The surface covered by this minibinder lay on an ATPase from Bacillaceae and consisted of several β-strands with their adjoining loops. It presented a mixture of aromatic, aliphatic, polar and charged side chains.

Target sequence: MAMPISIPDLSSRPFSLTVDRIIDSLPDALFLAWTKQFDLWFASPGSVLMNGEVNSVFFFETIYEFETERKAKRHPHYGRFLRLEPNRLIELTWVTGVEGTKGAETVVTIELESNTNGTHLRLTHAGFPDEESRNQHEQAWPIVLEELDKRMRASTTQE

Starting sequence of the 63-residue binder: SFDRVARRLRDDEEFREFFIDFVKFVGDKLFIREFEEAVLNYIKNGGDPKTQKVLLEILKKIR

Backbone model:
Amino acid sequence: MAMPISIPDLSSRPFSLTVDRIIDSLPDALFLAWTKQFDLWFASPGSVLMNGEVNSVFFFETIYEFETERKAKRHPHYGRFLRLEPNRLIELTWVTGVEGTKGAETVVTIELESNTNGTHLRLTHAGFPDEESRNQHEQAWPIVLEELDKRMRASTTQE
Amino acid sequence: SFDRVARRLRDDEEFREFFIDFVKFVGDKLFIREFEEAVLNYIKNGGDPKTQKVLLEILKKIR
Repeated sequence: MAMPISIPDLSSRPFSLTVDRIIDSLPDALFLAWTKQFDLWFASPGSVLMNGEVNSVFFFETIYEFETERKAKRHPHYGRFLRLEPNRLIELTWVTGVEGTKGAETVVTIELESNTNGTHLRLTHAGFPDEESRNQHEQAWPIVLEELDKRMRASTTQE
Repeated sequence: SFDRVARRLRDDEEFREFFIDFVKFVGDKLFIREFEEAVLNYIKNGGDPKTQKVLLEILKKIR
């Protein structure tokens, strides 16, 4: 198991969040979704560079359109994988543009634990540059995880 | 896969400019190096000539 280059020093950026969700899917499917399959549930198709290995980098974009805004907004995402424990833990850095982390290198940690109703997914996101950035992501992550949940349900139903 | 991203960088000018601008904004030498390695492998493996040209032009802009 390869060791990560290093976890960013987050001591000067103390803003963080945690989101929990039970997803009706197995840990191995969720691990794959977070390490190799962003284009199936999160990212704009064709935008994903991702290898899912410790120290490898990733890039992708999301595109969405708000009724209150006059055009689609593109949101770049860049990072690298830090710790990976198969089917249990995904840790990665998370850098976005001025409407997100504002260039700050934050850390996302996904913990997966199987239970009788599916998999408990805990997302911790730390190192935001300010409270606004943290609050924005705190509102966004439940929506993103709902899309993951819908994707997992759709895959099971369709085979 | 890198092939899908490469074709989109070739065909979608808006995505291509967005990618270049963000990579330059972040300025991460590790990412740029890994992207360069992916481009060199694409060329080495006989990737589409038009796509090769686009990828090389992107490298000139981000290095």

All structures were computed, and the effect of each substitution was judged from the predicted interface, with nothing measured. Every candidate was made from the current lead, initially the starting design, and ranked against it.

The first candidate changed binder Phe22 to Met and Leu30 to Glu, and the modelled interface deteriorated. The second helix gave up an aromatic ring for a flexible chain, and a loop gained a negative charge. Neither this candidate nor the starting design could be placed reliably on the target, so contacts could not explain the decline.

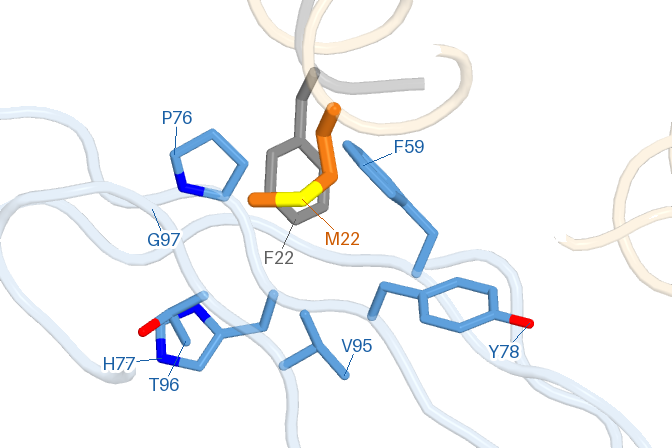
Phe22 to Met near target Phe59, Pro76 and Tyr78, with the old side chain in gray, the new one in orange and target residues in blue. The close-ups each come from a single predicted structure, whose polar contacts are dashed; the text counts only contacts that most of the models share.

Changing Asp28 to Asn left computed binding about the same. The substitution removed a charge from a binder loop while preserving the side chain's shape. The placement stayed uncertain, and the starting design remained the current lead.

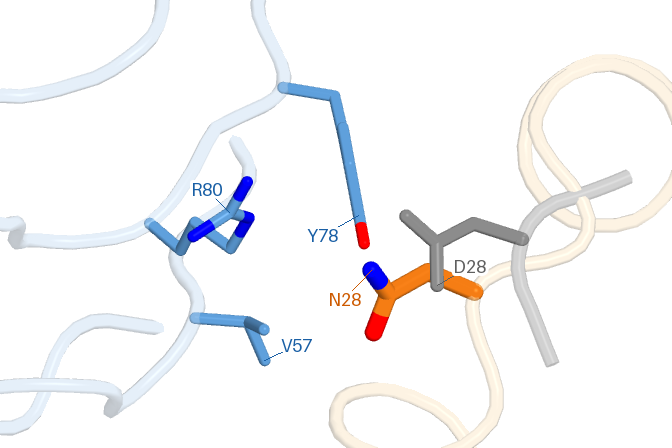
Asp28 to Asn, with target Val57, Tyr78 and Arg80.

With Val5 to Ala, in the first helix, expected affinity was essentially unchanged. Trimming one small hydrophobic side chain to a smaller one did not settle the binder's position, and valine was retained.

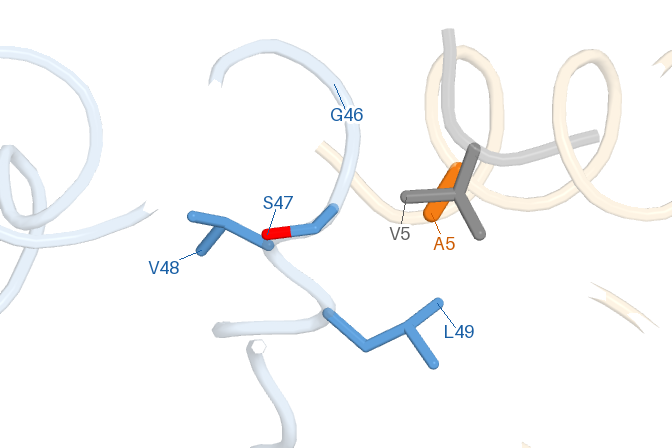
Val5 to Ala beside target Gly46 through Leu49.

The candidate combining Phe22 to Met with Asp28 to Asn was expected to be a weaker binder. Because Asn28 alone had made little difference, suspicion fell on the loss of the ring at position 22, although there was no dependable model of its contacts.

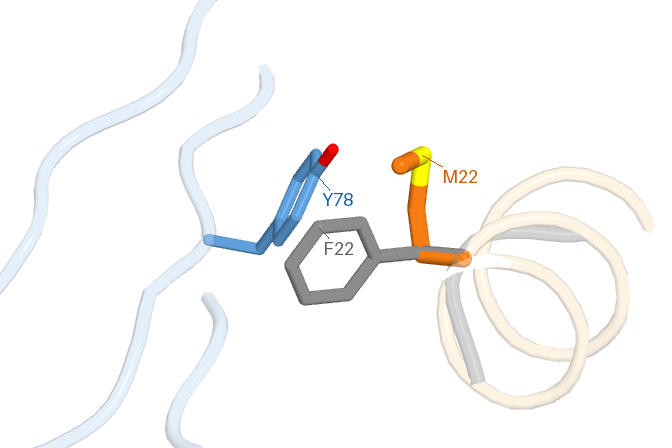
Phe22 to Met near target Tyr78, with the old binder superimposed on the new pose.

When Phe22 to Met was joined by Phe25 to Tyr and Glu34 to Gly, computed binding went down. Besides losing one ring and adding a hydroxyl to another, the binder acquired a glycine that may have loosened its third helix. Its position was unresolved, and the three effects could not be separated.

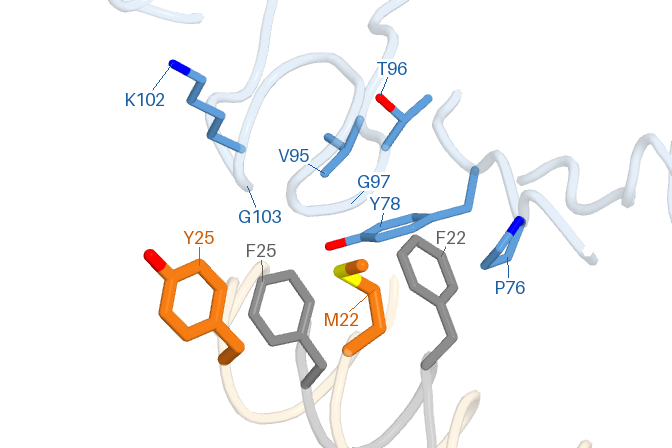
Phe22 to Met and Phe25 to Tyr, with target Tyr78, Val95 and Lys102.

Val5 to Ile, Phe19 to Trp and Phe22 to Leu were together expected to reduce affinity. All three side chains stayed hydrophobic, which suggested that size and shape mattered too, but no trustworthy contacts were available to show where.

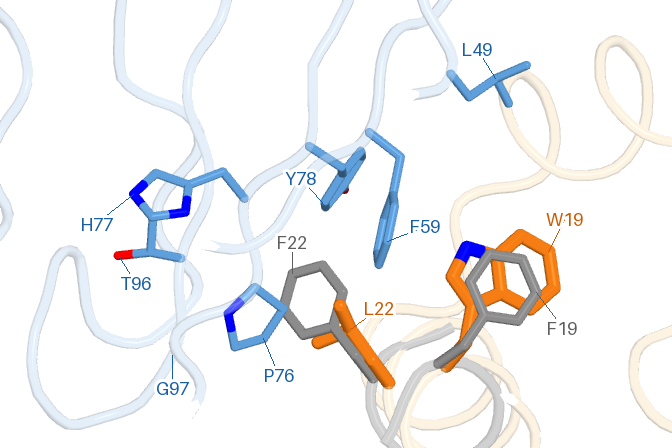
Phe22 to Leu and Phe19 to Trp near target Leu49, Phe59 and Tyr78.

Pairing Phe25 to Met with Leu30 to Ile left the modelled interface much as it was. Both substitutions exchanged one nonpolar shape for another in a binder that still had no definite position, and neither was kept.

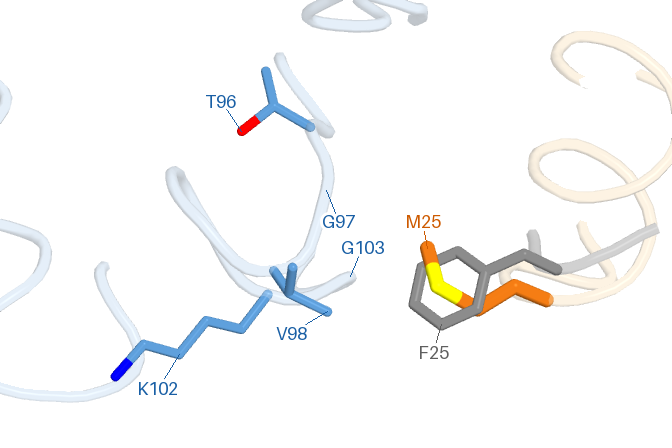
Phe25 to Met, with target Val98, Lys102 and Gly103.

On changing Phe19 to Asp, computed binding fell. A short, charged side chain is costly to bury, and it plausibly interrupted a hydrophobic face of the second helix. The placement was too uncertain to confirm this.

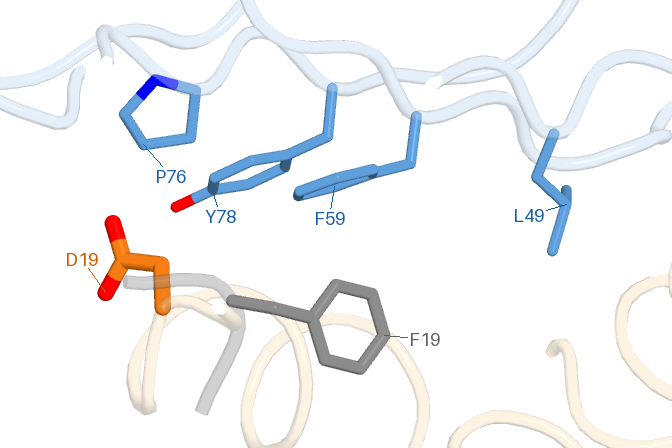
Phe19 to Asp near target Leu49, Phe59, Pro76 and Tyr78.

With Val5 to Phe and Glu34 to Ala, the modelled interface improved, and this candidate became the current lead. The binder now took a well-defined position, with Phe5 against target Ser47, Leu49 and Phe59, and Ala34 against target Val57. The ring probably reached nonpolar surface that valine could not, while alanine may have avoided setting a charge beside a hydrophobic residue. Neither substitution was tested alone, so the credit belonged to the pair.

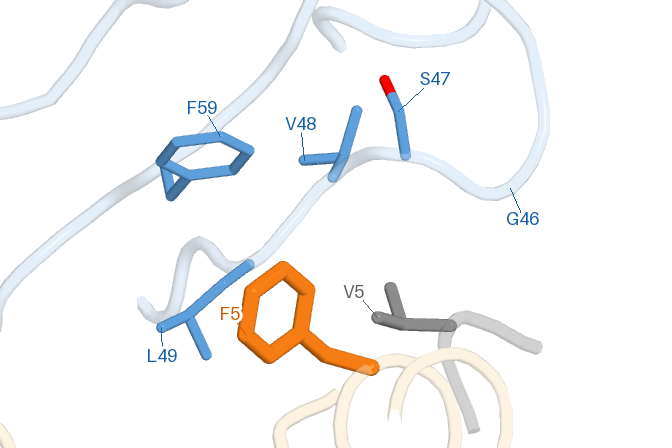
Val5 to Phe, with target Ser47, Leu49 and Phe59.

Changing both Phe5 and Phe22 to His sent computed binding sharply down. In the current lead, Phe5 covered the patch around target Leu49, and Phe22 lay against target Pro76, Tyr78, Val95 and Thr96. With the histidines the binder could no longer be placed reliably, suggesting that smaller, more polar rings were a poor match for one or both patches.

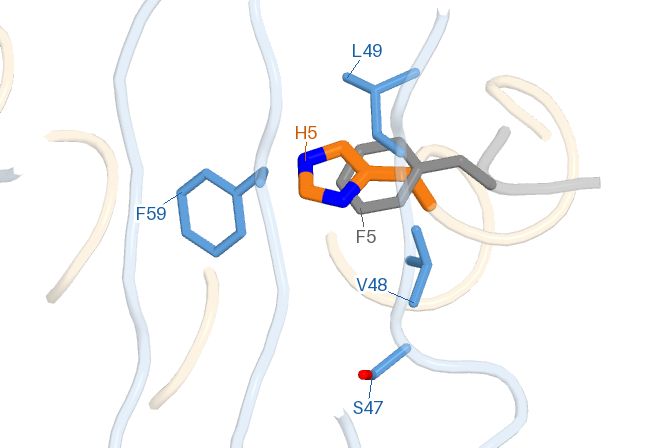
Phe5 to His beside target Ser47, Val48, Leu49 and Phe59.

A candidate carrying Phe15 to Val, Phe22 to Trp and Leu30 to Phe was expected to be a far weaker binder. Phe15 had rested on target Ser47, Phe59 and Glu61, whereas Leu30 had only grazed target Ile5, Ser6 and Arg80. The defined binding mode disappeared. A gap at position 15 or crowding at position 22 could have contributed, but no single cause was isolated.

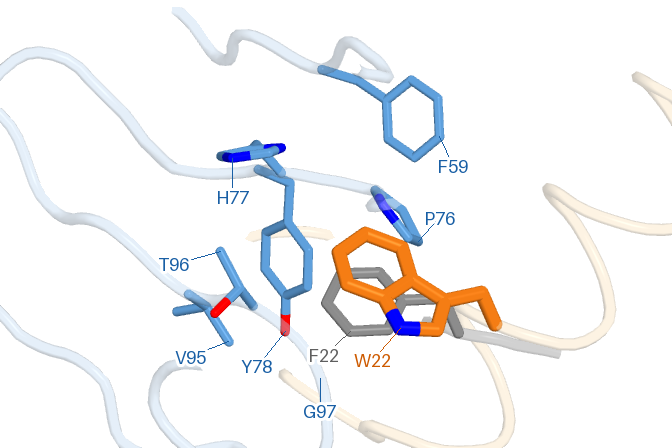
Phe22 to Trp among target Pro76, Tyr78 and Val95.

Phe18 to Ser, in the second helix, was expected to enhance affinity and was carried forward. The phenylalanine had pressed against target Phe59, Arg74 and Pro76, while serine made only glancing contact with target Glu61, Arg74 and Pro76. Farther along the helix, however, Phe22 gained contact with target His77, and Phe25 with target Lys102 and Gly103. The bulky ring may therefore have kept its neighbours from settling onto the surface.

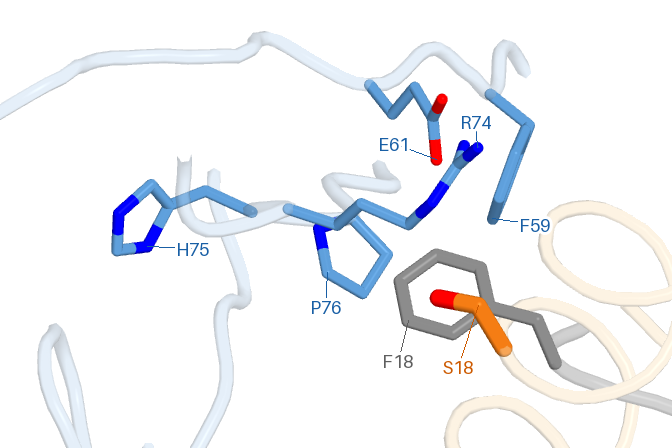
Phe18 to Ser, with target Phe59, Glu61, Arg74 and Pro76.

After Phe19 was changed to Trp, the modelled interface deteriorated. Either ring lay against target Phe59, but with tryptophan, binder Phe5 lost touch with target Val48 and binder Phe22 with target Gly97. The larger indole seemed to disturb the surrounding fit without finding a new partner.

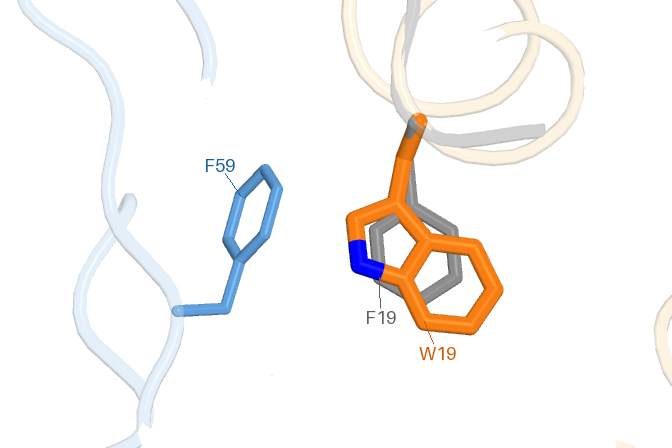
Phe19 to Trp beside target Phe59.

Combining Phe15 to Asn, Ser18 to Met and Asp28 to Ile lowered computed binding greatly. The candidate gave up the ring that had covered target Phe59, restored bulk at position 18, and removed an aspartate that had hydrogen-bonded to target Tyr78. Any relief of repulsion between that aspartate and target Glu105 was apparently outweighed, and the binder's position became uncertain.

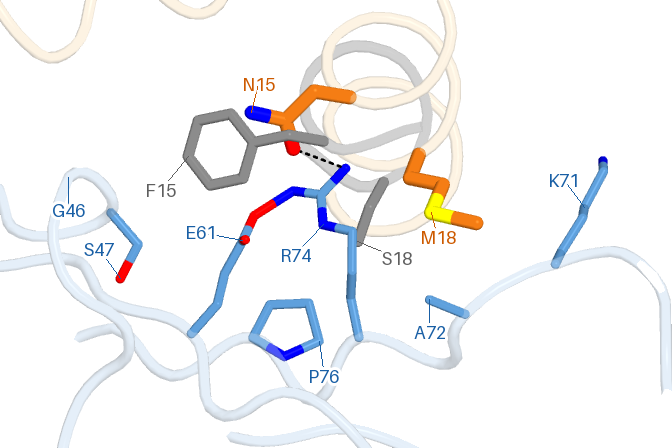
Phe15 to Asn and Ser18 to Met near target Ser47, Glu61 and Arg74.

Phe25 to Ile was expected to reduce affinity. The ring had reached target Val98, Lys102 and Gly103, whereas isoleucine found no consistent partner, probably because its branched side chain was too short. Binder Phe22 also lost contact with target Gly97, and a new hydrogen bond from binder Arg8 to target Ser44 did not make up the difference.

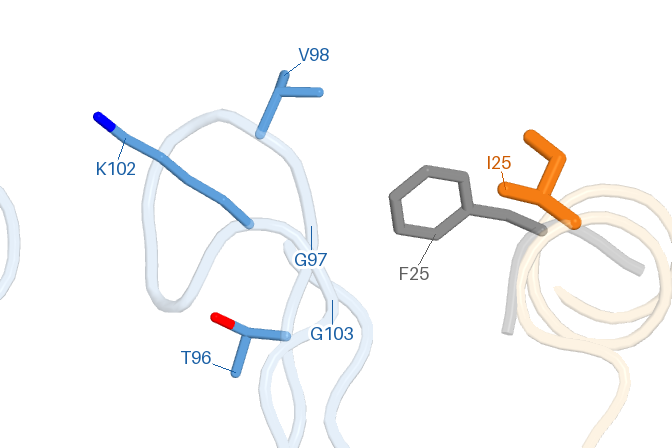
Phe25 to Ile, with target Gly97, Val98, Lys102 and Gly103.

With Phe5 to Ala and Ile62 to Leu, the modelled interface deteriorated severely. Phe5 had spanned target Ser47, Val48, Leu49 and Phe59, of which alanine reached only Leu49, and binder Phe25 also parted from target Lys102. Position 62 made no lasting target contact in either form, so the missing ring was the likelier cause, though it was not tested separately.

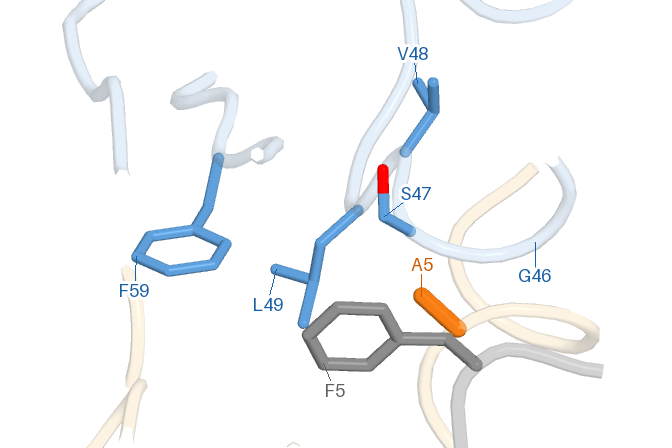
Phe5 to Ala near target Ser47, Val48, Leu49 and Phe59.

Changing Phe25 to Trp raised computed binding, and this candidate took over as the current lead. The indole kept the contacts with target Val98, Lys102 and Gly103 and added target Gly97. Together with the isoleucine result, this suggested that the site had room for a broad, flat side chain with a long reach.

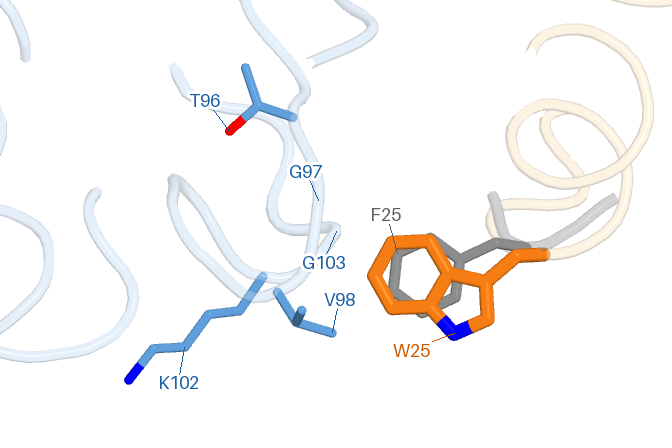
Phe25 to Trp, with target Gly97, Val98, Lys102 and Gly103.

The candidate with Arg4 to Lys, Leu30 to Gly and Phe31 to Asp was expected to be a stronger binder, and all three substitutions were kept. Phe31 had packed against target Val57, Phe59 and Tyr78. The binder now shifted, and Asp31 formed backbone-to-backbone hydrogen bonds with target Asn55 and Val57. Gly30, like the leucine before it, only brushed the target, but its flexibility may have helped the loop align with that strand.

Lys4 stayed against target Gly46 but lacked the arginine's salt bridge to target Asp39. Elsewhere, binder Arg8 gained a hydrogen bond to target Ser44, while Glu14 and Ser18 settled against target Arg74 and Pro76, respectively. Binder Phe5 left target Phe59, and Phe22 left target Pro76 and His77. The net gain could not be assigned to any one substitution.

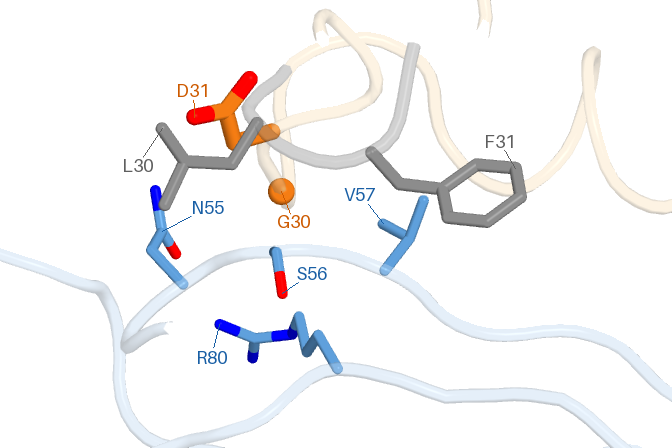
Phe31 to Asp and Leu30 to Gly near target Asn55, Val57 and Arg80, with the old binder superimposed on the new pose.

Lys4 to Asp, Phe19 to Tyr and Asp31 to Ile together drove computed binding steeply down. The binder shifted again, and Ile31 lay against target Phe59 and Tyr78 in place of the backbone hydrogen bonds. Tyr19 kept target Phe59 but lost target Leu49, and Asp4 scarcely reached target Gly46. The first helix gained some packing, while Glu14, Ser18 and Phe22 lost theirs on target Arg74, Pro76 and Val57, respectively. Loss of the backbone pairing was one plausible cause among several.

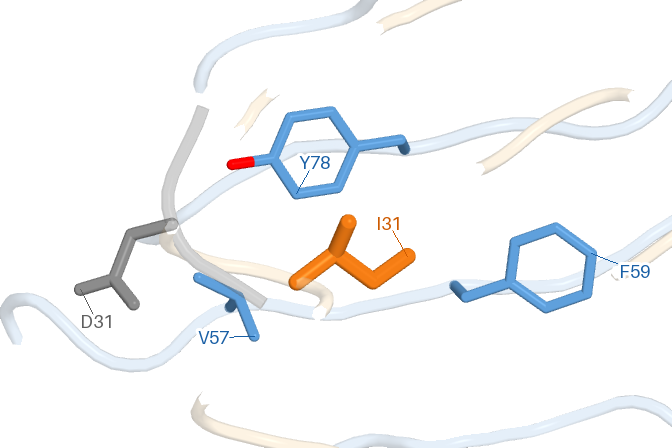
Asp31 to Ile near target Val57, Phe59 and Tyr78, with the old binder superimposed on the new pose.

The best design overall was thus the one carrying Lys4, Phe5, Ser18, Trp25, Gly30, Asp31 and Ala34. Its interface was modelled with confidence, and it was expected to be a far stronger binder than the starting design.

Final sequence: SFDKFARRLRDDEEFRESFIDFVKWVGDKGDIRAFEEAVLNYIKNGGDPKTQKVLLEILKKIR

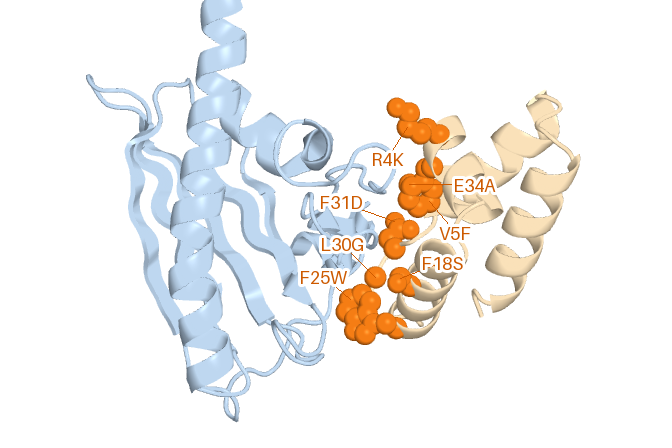
The whole final complex, with the target in pale blue, the binder in pale orange and side chains that differ from the start as orange spheres.

Against this target, the predictions favored an aromatic face with side chains sized to their sites. Binder Phe5 covered the target loop from Ser47 to Leu49, while Phe15, Phe19 and Phe22 gathered around target Phe59. Position 25 did best with tryptophan, which in the final pose lay against target Tyr78, Gly79, Val95 and Glu105. Position 18 did better with a small serine than with a ring, and binder Val26, Ile32, Ala34 and Phe35 extended the packing over target Val57, Asn51 and Leu49.

Polar contacts bordered this face in the favored model. The binder loop bearing Gly30 and Asp31 paired through its backbone with target Asn55 and Val57. Binder Arg8 formed a salt bridge with target Glu61, as did Asp12 and Glu14 with target Arg74, although those three binder positions were never varied.

The predictions disfavored aspartate or tryptophan at position 19 and isoleucine at position 25. Every candidate that replaced Phe5, Phe15 or Phe22 also fared worse, though always with other substitutions present. The favored course was to keep those rings, leave position 18 small, preserve the backbone pairing and add bulk only where the target had room for it.